# Edits to a minibinder against pyrophosphatase PpaX

The target is pyrophosphatase PpaX from Mycoplasmatota, possibly a single domain of it. The site lies near its C-terminus, where strand residues and flanking helices offer hydrophobic side chains, exposed backbone and several carboxylates. All structures and binding changes described here are computational predictions, not experimental observations.

Target sequence: MIKTVLFDLDGTLIQTTEIIIDTFKVTFKKYFPDLNLTETEYTNMLGQTLFTTFGYYASTKEQVDEIVQFYRAYSNDLIEQGLLAYPGAKDVLAFLKKKKITVGVVTSKMRKVAQHHLEITGLASYIDGLIGYEDVNEHKPSPEPIEKALALFNAKKTATVYVGDHENDIIAAKKAGIFTCAVTYSHRLKEMLSYQPDYVIDELNHIKDLV

Starting binder, 94 residues: RKPGYPYSLKALALIYRQITRHIRAAQDRGEADSELGRKLAELRRIVVEMLIGYVGNDLAAHRSAYSRFRALYAEVVALDPSAASIQAGVDKAN

Modelled complex:
Amino acid sequence: MIKTVLFDLDGTLIQTTEIIIDTFKVTFKKYFPDLNLTETEYTNMLGQTLFTTFGYYASTKEQVDEIVQFYRAYSNDLIEQGLLAYPGAKDVLAFLKKKKITVGVVTSKMRKVAQHHLEITGLASYIDGLIGYEDVNEHKPSPEPIEKALALFNAKKTATVYVGDHENDIIAAKKAGIFTCAVTYSHRLKEMLSYQPDYVIDELNHIKDLV
Amino acid sequence: RKPGYPYSLKALALIYRQITRHIRAAQDRGEADSELGRKLAELRRIVVEMLIGYVGNDLAAHRSAYSRFRALYAEVVALDPSAASIQAGVDKAN
Repeated sequence: MIKTVLFDLDGTLIQTTEIIIDTFKVTFKKYFPDLNLTETEYTNMLGQTLFTTFGYYASTKEQVDEIVQFYRAYSNDLIEQGLLAYPGAKDVLAFLKKKKITVGVVTSKMRKVAQHHLEITGLASYIDGLIGYEDVNEHKPSPEPIEKALALFNAKKTATVYVGDHENDIIAAKKAGIFTCAVTYSHRLKEMLSYQPDYVIDELNHIKDLV
Repeated sequence: RKPGYPYSLKALALIYRQITRHIRAAQDRGEADSELGRKLAELRRIVVEMLIGYVGNDLAAHRSAYSRFRALYAEVVALDPSAASIQAGVDKAN
């Protein structure tokens, strides 16, 4: 029986992926107007640091810093205007809390940023703990972030599921020895499916069927 | 649901979850390596093919996987009639 559900944040609980892709498109048009990147090239940037992404194109570290600063200002403005949770997020988290199932977030975001996004989307009160960027030495697809979450909650691997939207989530969770769940609304669904997750869900409320 | 596809994305996701429940039940009984357990694992791999064909708009690949799914599903139900529950709720999700 599942006693712990771990979630990725962006693209899983909150609708940041579209904002991220739109911000990349605006940023590349501004700083590299002659590039004509494909949709696939933009979605391949998901899961990379901004410094890695822009480092491939910029001439200097100073230019990378300038571009990252613009990206962050632009994306933050869009986020503050209207970041939403995915449908069913609040309902399923409330259900899990009522059943005394532990809810954790494992994210590549800095903890304070992740906490703020959970607050503005109305999810923060349901989260029992958070593993952020600064909590690990190795990031997904390394199992370390998930292993840190298991330790934080004293959770059993055989009673834990990870819900994610990127193949790095599935790889990390499998390496950590926990159950894996892919969301179908991901921009990376094909990639996740190639790693054969244990579960596939088309909306977050269907997590109720797993616990 | 896309025209010409026997299952919606919602239905495929439900089928996938239902197969995993049966895989877990077989594992809990120590039957993961049984004929039933092996066929359940293969059935889920075929649903992955249907999912990929669906999201990639590859109807030919999807239909090929669907034909193999039907055949293997019948074998699984013949071995364990309770596996008919894999299809439970699928018509509604479709």

Binder helix 1 lies along target residues P197 to V200 and reaches the acidic D202, E203 and D209, while helix 2 rests on target L193 and Q196. Each variant is made from, and compared with, the baseline, meaning the best design so far. Edits carry forward only when a variant becomes the baseline.

## R24I

Binder R24, in helix 1, rests against target F179 and hydrogen-bonds to Y199. There is reason to expect that R24I makes binding to the target weaker. The variant has no reliable placement. Isoleucine is shorter and cannot form a side-chain hydrogen bond, so it probably engages this aromatic pair poorly.

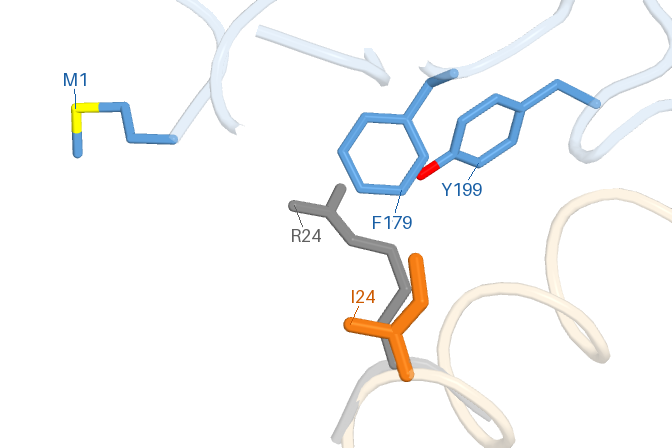
R24I is shown with the old side chain in gray, the new one in orange, and target M1, F179 and Y199 in blue. These views use one predicted model apiece and draw its polar contacts as dashes; the text follows the consensus of the predictions, so the two can differ.

## R17I

Binder R17, in helix 1, touches target V200 and H206, hydrogen-bonds to the V200 backbone and forms a salt bridge with D209. The predicted outcome of R17I is a greatly destabilized complex. No dependable binding mode emerges. A branched hydrocarbon may cover polar target groups without offering them a partner.

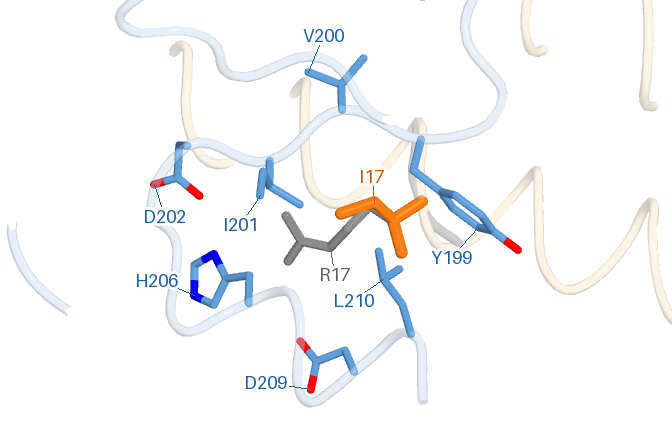
R17I is overlaid on the baseline pose near target V200, H206 and D209.

## A13Y and R24M

In binder helix 1, A13 sits against target V200, and R24 contacts target F179 and Y199. In silico, A13Y with R24M should sharply lower affinity. The position of the binder becomes uncertain. Tyrosine may crowd a close approach to the strand, and methionine lacks arginine's hydrogen-bond donors, but the effects cannot be separated.

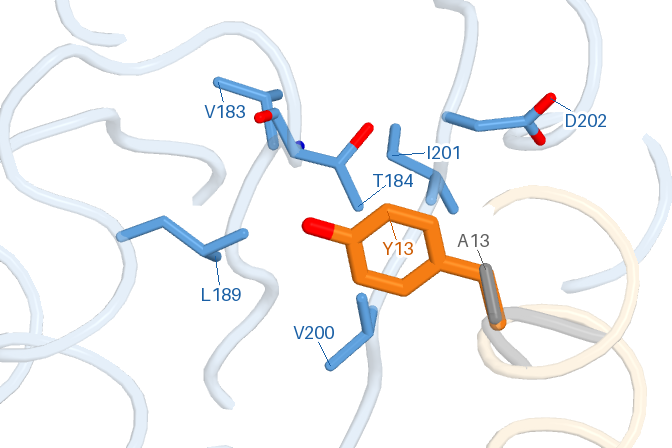
A13Y is overlaid on the baseline pose near target T184, L189 and V200.

## A13R and T20H

Binder A13 touches target V200. Two turns along, binder T20 lies against target D198 and Y199 and hydrogen-bonds to the D198 backbone. In this model, A13R with T20H appears to leave the binder far worse at binding. The complex cannot be placed with confidence. Both edits enlarge small residues facing the target, and either could push helix 1 away.

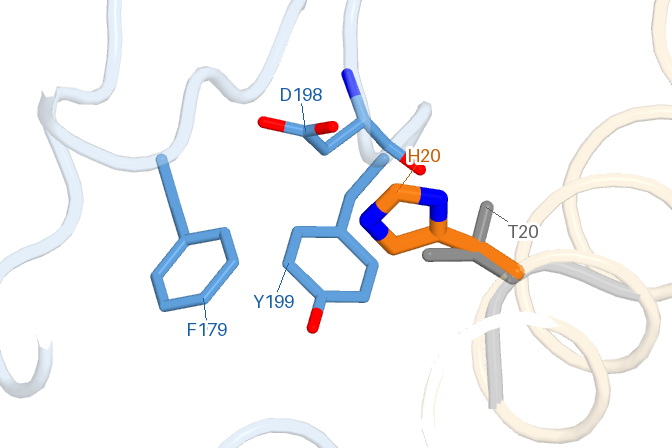
T20H is overlaid on the baseline pose near target F179, D198 and Y199.

## A13W

Here the methyl group of binder A13, against target V200, gives way to an indole. There is reason to expect that A13W weakens binding. The binder adopts a different pose, with W13 against target Y74, D77, L78 and Q81. This relocation suggests that the original site has no room for a large residue at position 13.

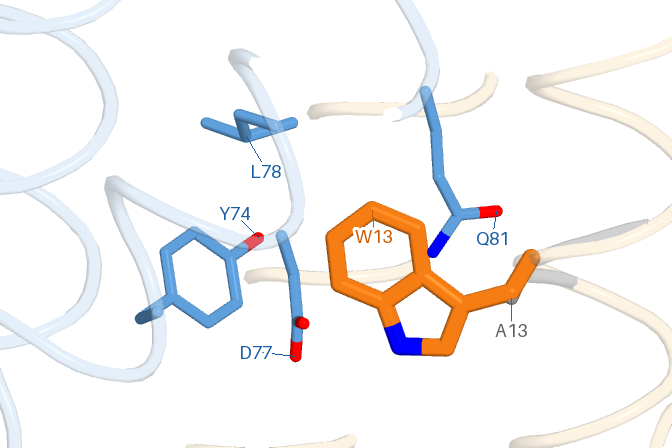
A13W is shown beside target Y74, D77, L78 and Q81, with the old binder overlaid on the new pose.

## R17G

This edit removes the binder side chain that contacts target V200, H206 and D209. The computed outcome of R17G is a much less stable complex. No trustworthy pose results. Glycine has no side chain to bond with the V200 backbone, and its flexibility may also loosen helix 1.

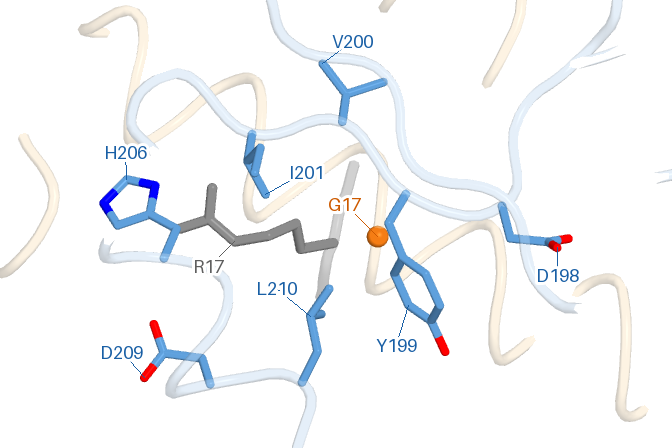
R17G is shown near target V200, H206 and D209.

## Y16H

Binder Y16, in helix 1, lies along target P197 to V200 and hydrogen-bonds to the P197 backbone. In silico, Y16H should raise affinity, and the variant becomes the baseline.

H16 keeps the hydrogen bond and still packs against target D198, Y199 and V200. In helix 2, binder R44 gains a salt bridge with target D198 and binder V48 reaches target Q196, while binder R17 loses its bridge to target D209. The smaller ring may let helix 2 settle closer while preserving the backbone interaction.

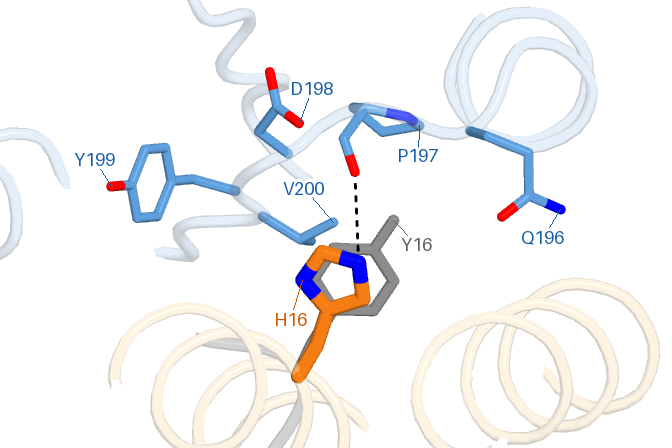
Y16H is shown beside target Q196 to V200.

## R24K and L51P

Binder R24 now rests on target F179, and binder L51, in helix 2, on target L193. In this model, R24K with L51P appears to leave the binder much worse at binding. Its placement is unresolved. Proline lacks the amide hydrogen that a helix needs and is the likelier cause, although lysine is not tested alone.

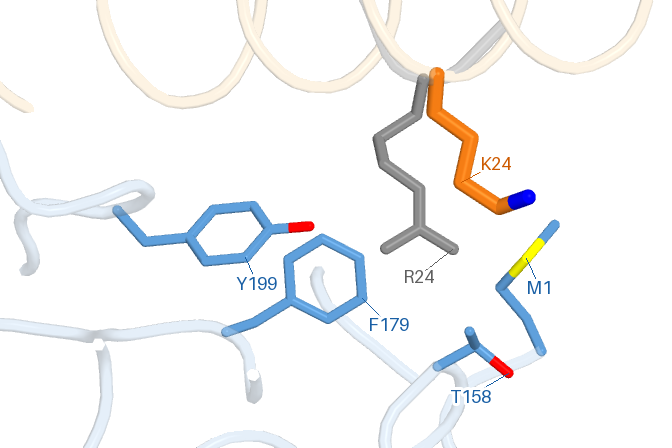
R24K is overlaid on the baseline pose near target F179 and Y199.

## K10R and R24Y

Toward opposite ends of helix 1, binder K10 touches target D202 and binder R24 touches target F179. There is reason to expect that K10R with R24Y strengthens binding, and both join Y16H in the baseline.

R10 stays against target D202. Y24 contacts both target F179 and Y199 and hydrogen-bonds to D198, against which binder H16 no longer packs. Tyrosine plausibly suits an aromatic patch with a polar rim, and arginine an acidic loop, but neither edit can be credited alone.

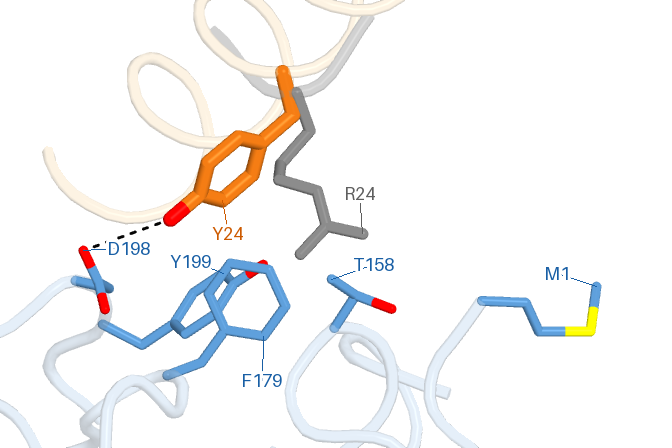
R24Y is shown beside target F179, D198 and Y199.

## R17S

In this baseline, binder R17 contacts target V200 and H206, bonds to the V200 backbone and pairs with D202. The predicted outcome of R17S is an essentially unchanged complex, so R17 stays. Serine retains only the backbone hydrogen bond. Isoleucine and glycine cannot supply that bond from a side chain, which suggests that it matters more than charge, though those edits were made in an earlier baseline.

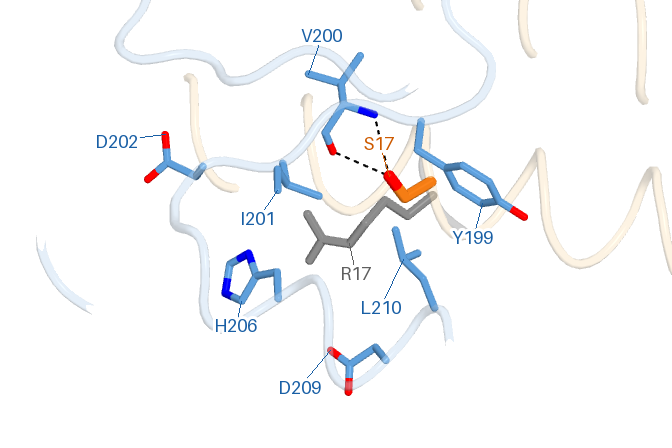
R17S is shown near target V200, D202 and H206.

## L51V

Binder L51 makes a hydrophobic contact with target L193. In silico, L51V should greatly lower affinity. No convincing arrangement of the complex is found. Valine is also hydrophobic, but it is shorter and less favorable in helices, so reach and shape probably count here.

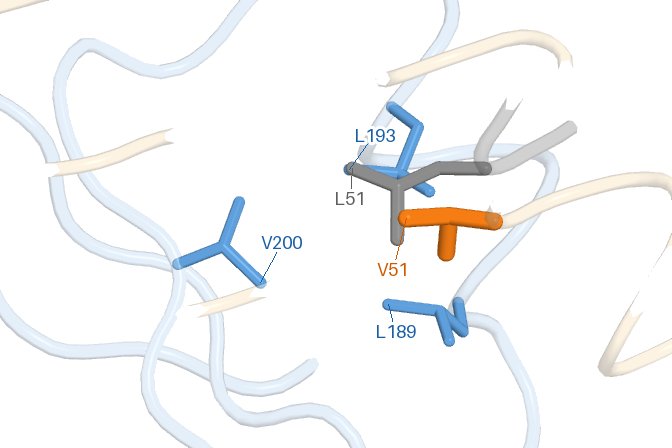
L51V is shown near target L189, L193 and V200.

## L9F

Binder L9, early in helix 1, leans on target T184. In this model, L9F appears to leave the binder far worse at binding. The pose is too uncertain to assign contacts. A rigid, wider ring may not fit the space that leucine occupies.

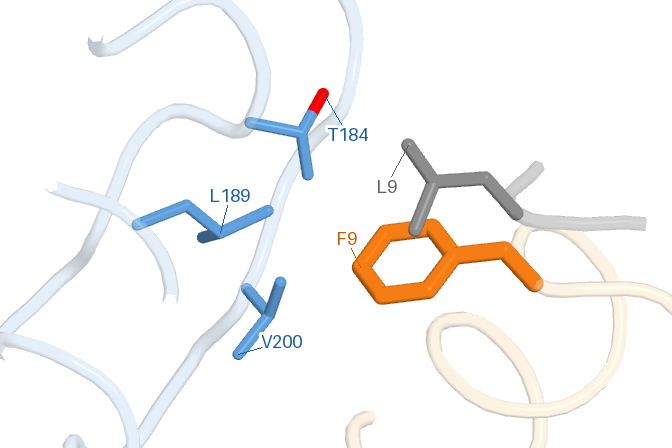
L9F is shown near target T184, L189 and V200.

## G53D

Binder G53, in helix 2, has no persistent contact with the target. There is reason to expect that G53D makes binding neither appreciably stronger nor weaker, and it is not kept. D53 also lacks a steady partner, which probably explains the tolerance. Elsewhere, binder R21 gains a hydrogen bond to the target D209 backbone, and binder R17 loses its bridge to target D202.

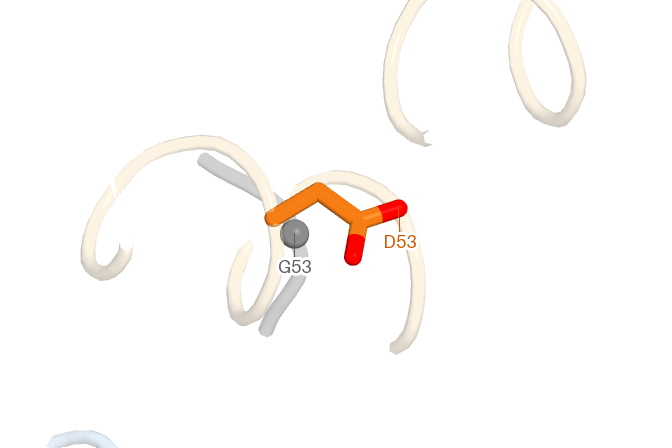
G53D is shown with no target residue close enough to draw.

## R10E

Binder R10 lies against target D202, and this edit reverses its charge. The computed outcome of R10E is strong destabilization of the complex. E10 still touches D202, bringing two carboxylates together. Repulsion is the likely cause, consistent with both lysine and arginine being accommodated here.

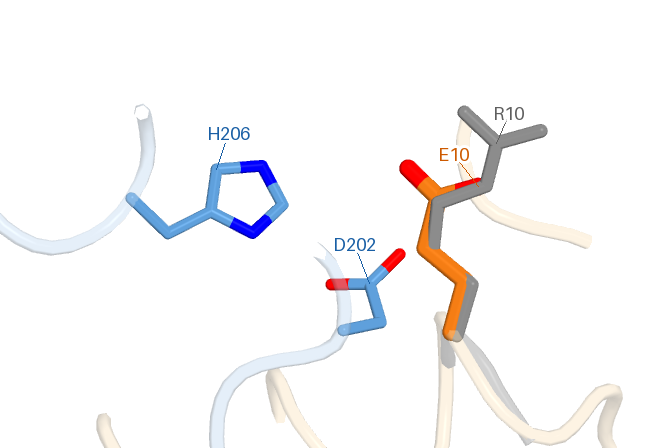
R10E is shown near target D202 and H206.

## L9Q

A polar amide replaces the binder leucine that touches target T184. In silico, L9Q should lower affinity substantially. The binder has no well-defined placement. Taken with L9F, this suggests that position 9 needs both hydrophobicity and a leucine-like shape.

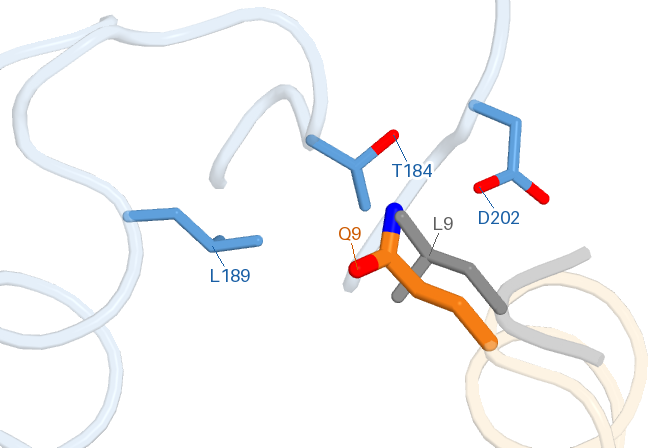
L9Q is shown near target T184, L189 and D202.

## V55F

Binder V55, in helix 2, sits against target L189 and K190. In this model, V55F appears to leave the binder much worse at binding.

F55 touches only L189, and contacts shift along helix 1. Binder R17 loses its packing and backbone bond with target V200, and exchanges target D202 for D209 as its salt-bridge partner. Binder T20 gains contact with target D198, and binder R21 bonds to the target D209 backbone. The bulky ring may tilt the binder, at a cost that the new contacts do not repay.

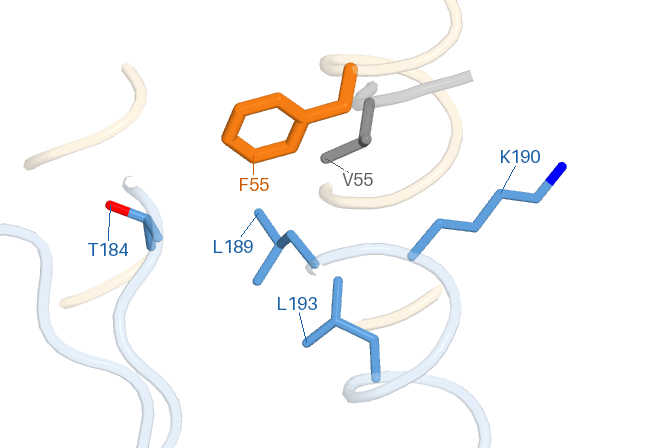
V55F is shown near target L189, K190 and L193.

## R21K

Binder R21, in helix 1, forms a salt bridge with target D209. There is reason to expect that R21K leaves binding about the same, and R21 is retained. Lysine only grazes D209, so this salt bridge probably contributes little.

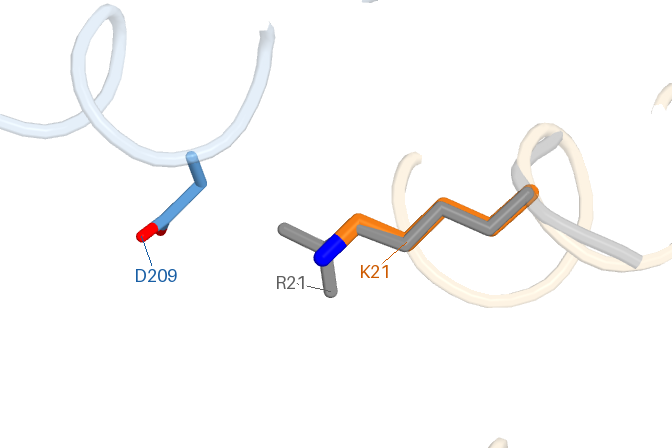
R21K is shown beside target D209.

## V48N

Binder V48, in helix 2, contacts target L193 and Q196. The predicted outcome of V48N is a more stable complex, and the edit enters the baseline. N48 still packs against L193 and adds a hydrogen bond to its backbone. The Q196 contact is lost, as is the packing of binder R17 against target V200. The amide probably satisfies an exposed backbone carbonyl near the end of the target helix, which valine cannot do.

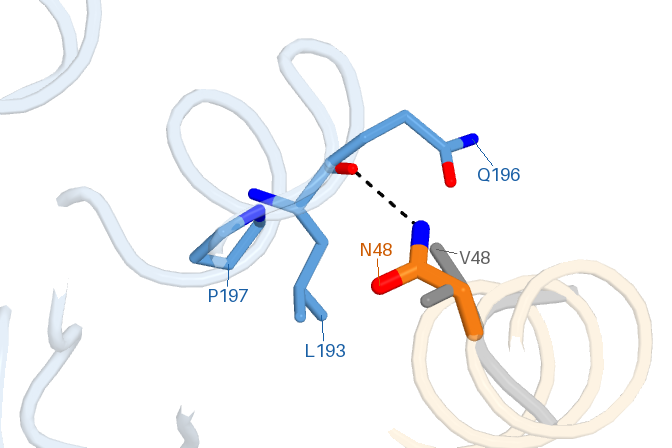
V48N is shown beside target L193, Q196 and P197.

## Final design

The best design carries K10R, Y16H, R24Y and V48N. It is predicted to bind far better than the starting binder, and its interface is modelled with confidence.

Final binder: RKPGYPYSLRALALIHRQITRHIYAAQDRGEADSELGRKLAELRRIVNEMLIGYVGNDLAAHRSAYSRFRALYAEVVALDPSAASIQAGVDKAN

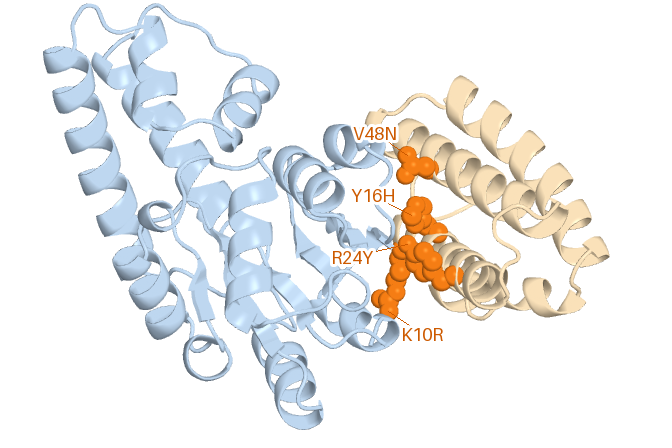
The whole final complex is shown with the target in pale blue, the binder in pale orange and the side chains that differ from the start as orange spheres.

## What this target wants from a binder

The predictions favor a helix held close to the target strand at Y199 and V200, with small residues at binder positions 13 and 20 and histidine rather than tyrosine at 16. They favor a positive charge at position 10, where the final arginine pairs with target D202 and E203. Tyrosine at 24 fits target F179, Y199 and D198, although its benefit is computed only alongside K10R.

Exposed target backbone is a recurring partner: binder T20 and R44 bond to that of D198, with R44 also forming a salt bridge, and binder N48 bonds to that of L193. Position 17 appears to need a hydrogen-bonding side chain, with arginine or serine serving. The favored hydrophobic contacts are aliphatic and closely sized, with binder L9 on target T184 and binder L51, I52 and V55 across target L189, K190 and L193.

The predictions disfavor large rings at binder positions 9, 13 and 55, glutamine at 9, an acid at 10, isoleucine or glycine at 17, isoleucine at 24, and valine or probably proline at 51. Lysine at 21 and aspartate at 53 are tolerated but bring no predicted gain.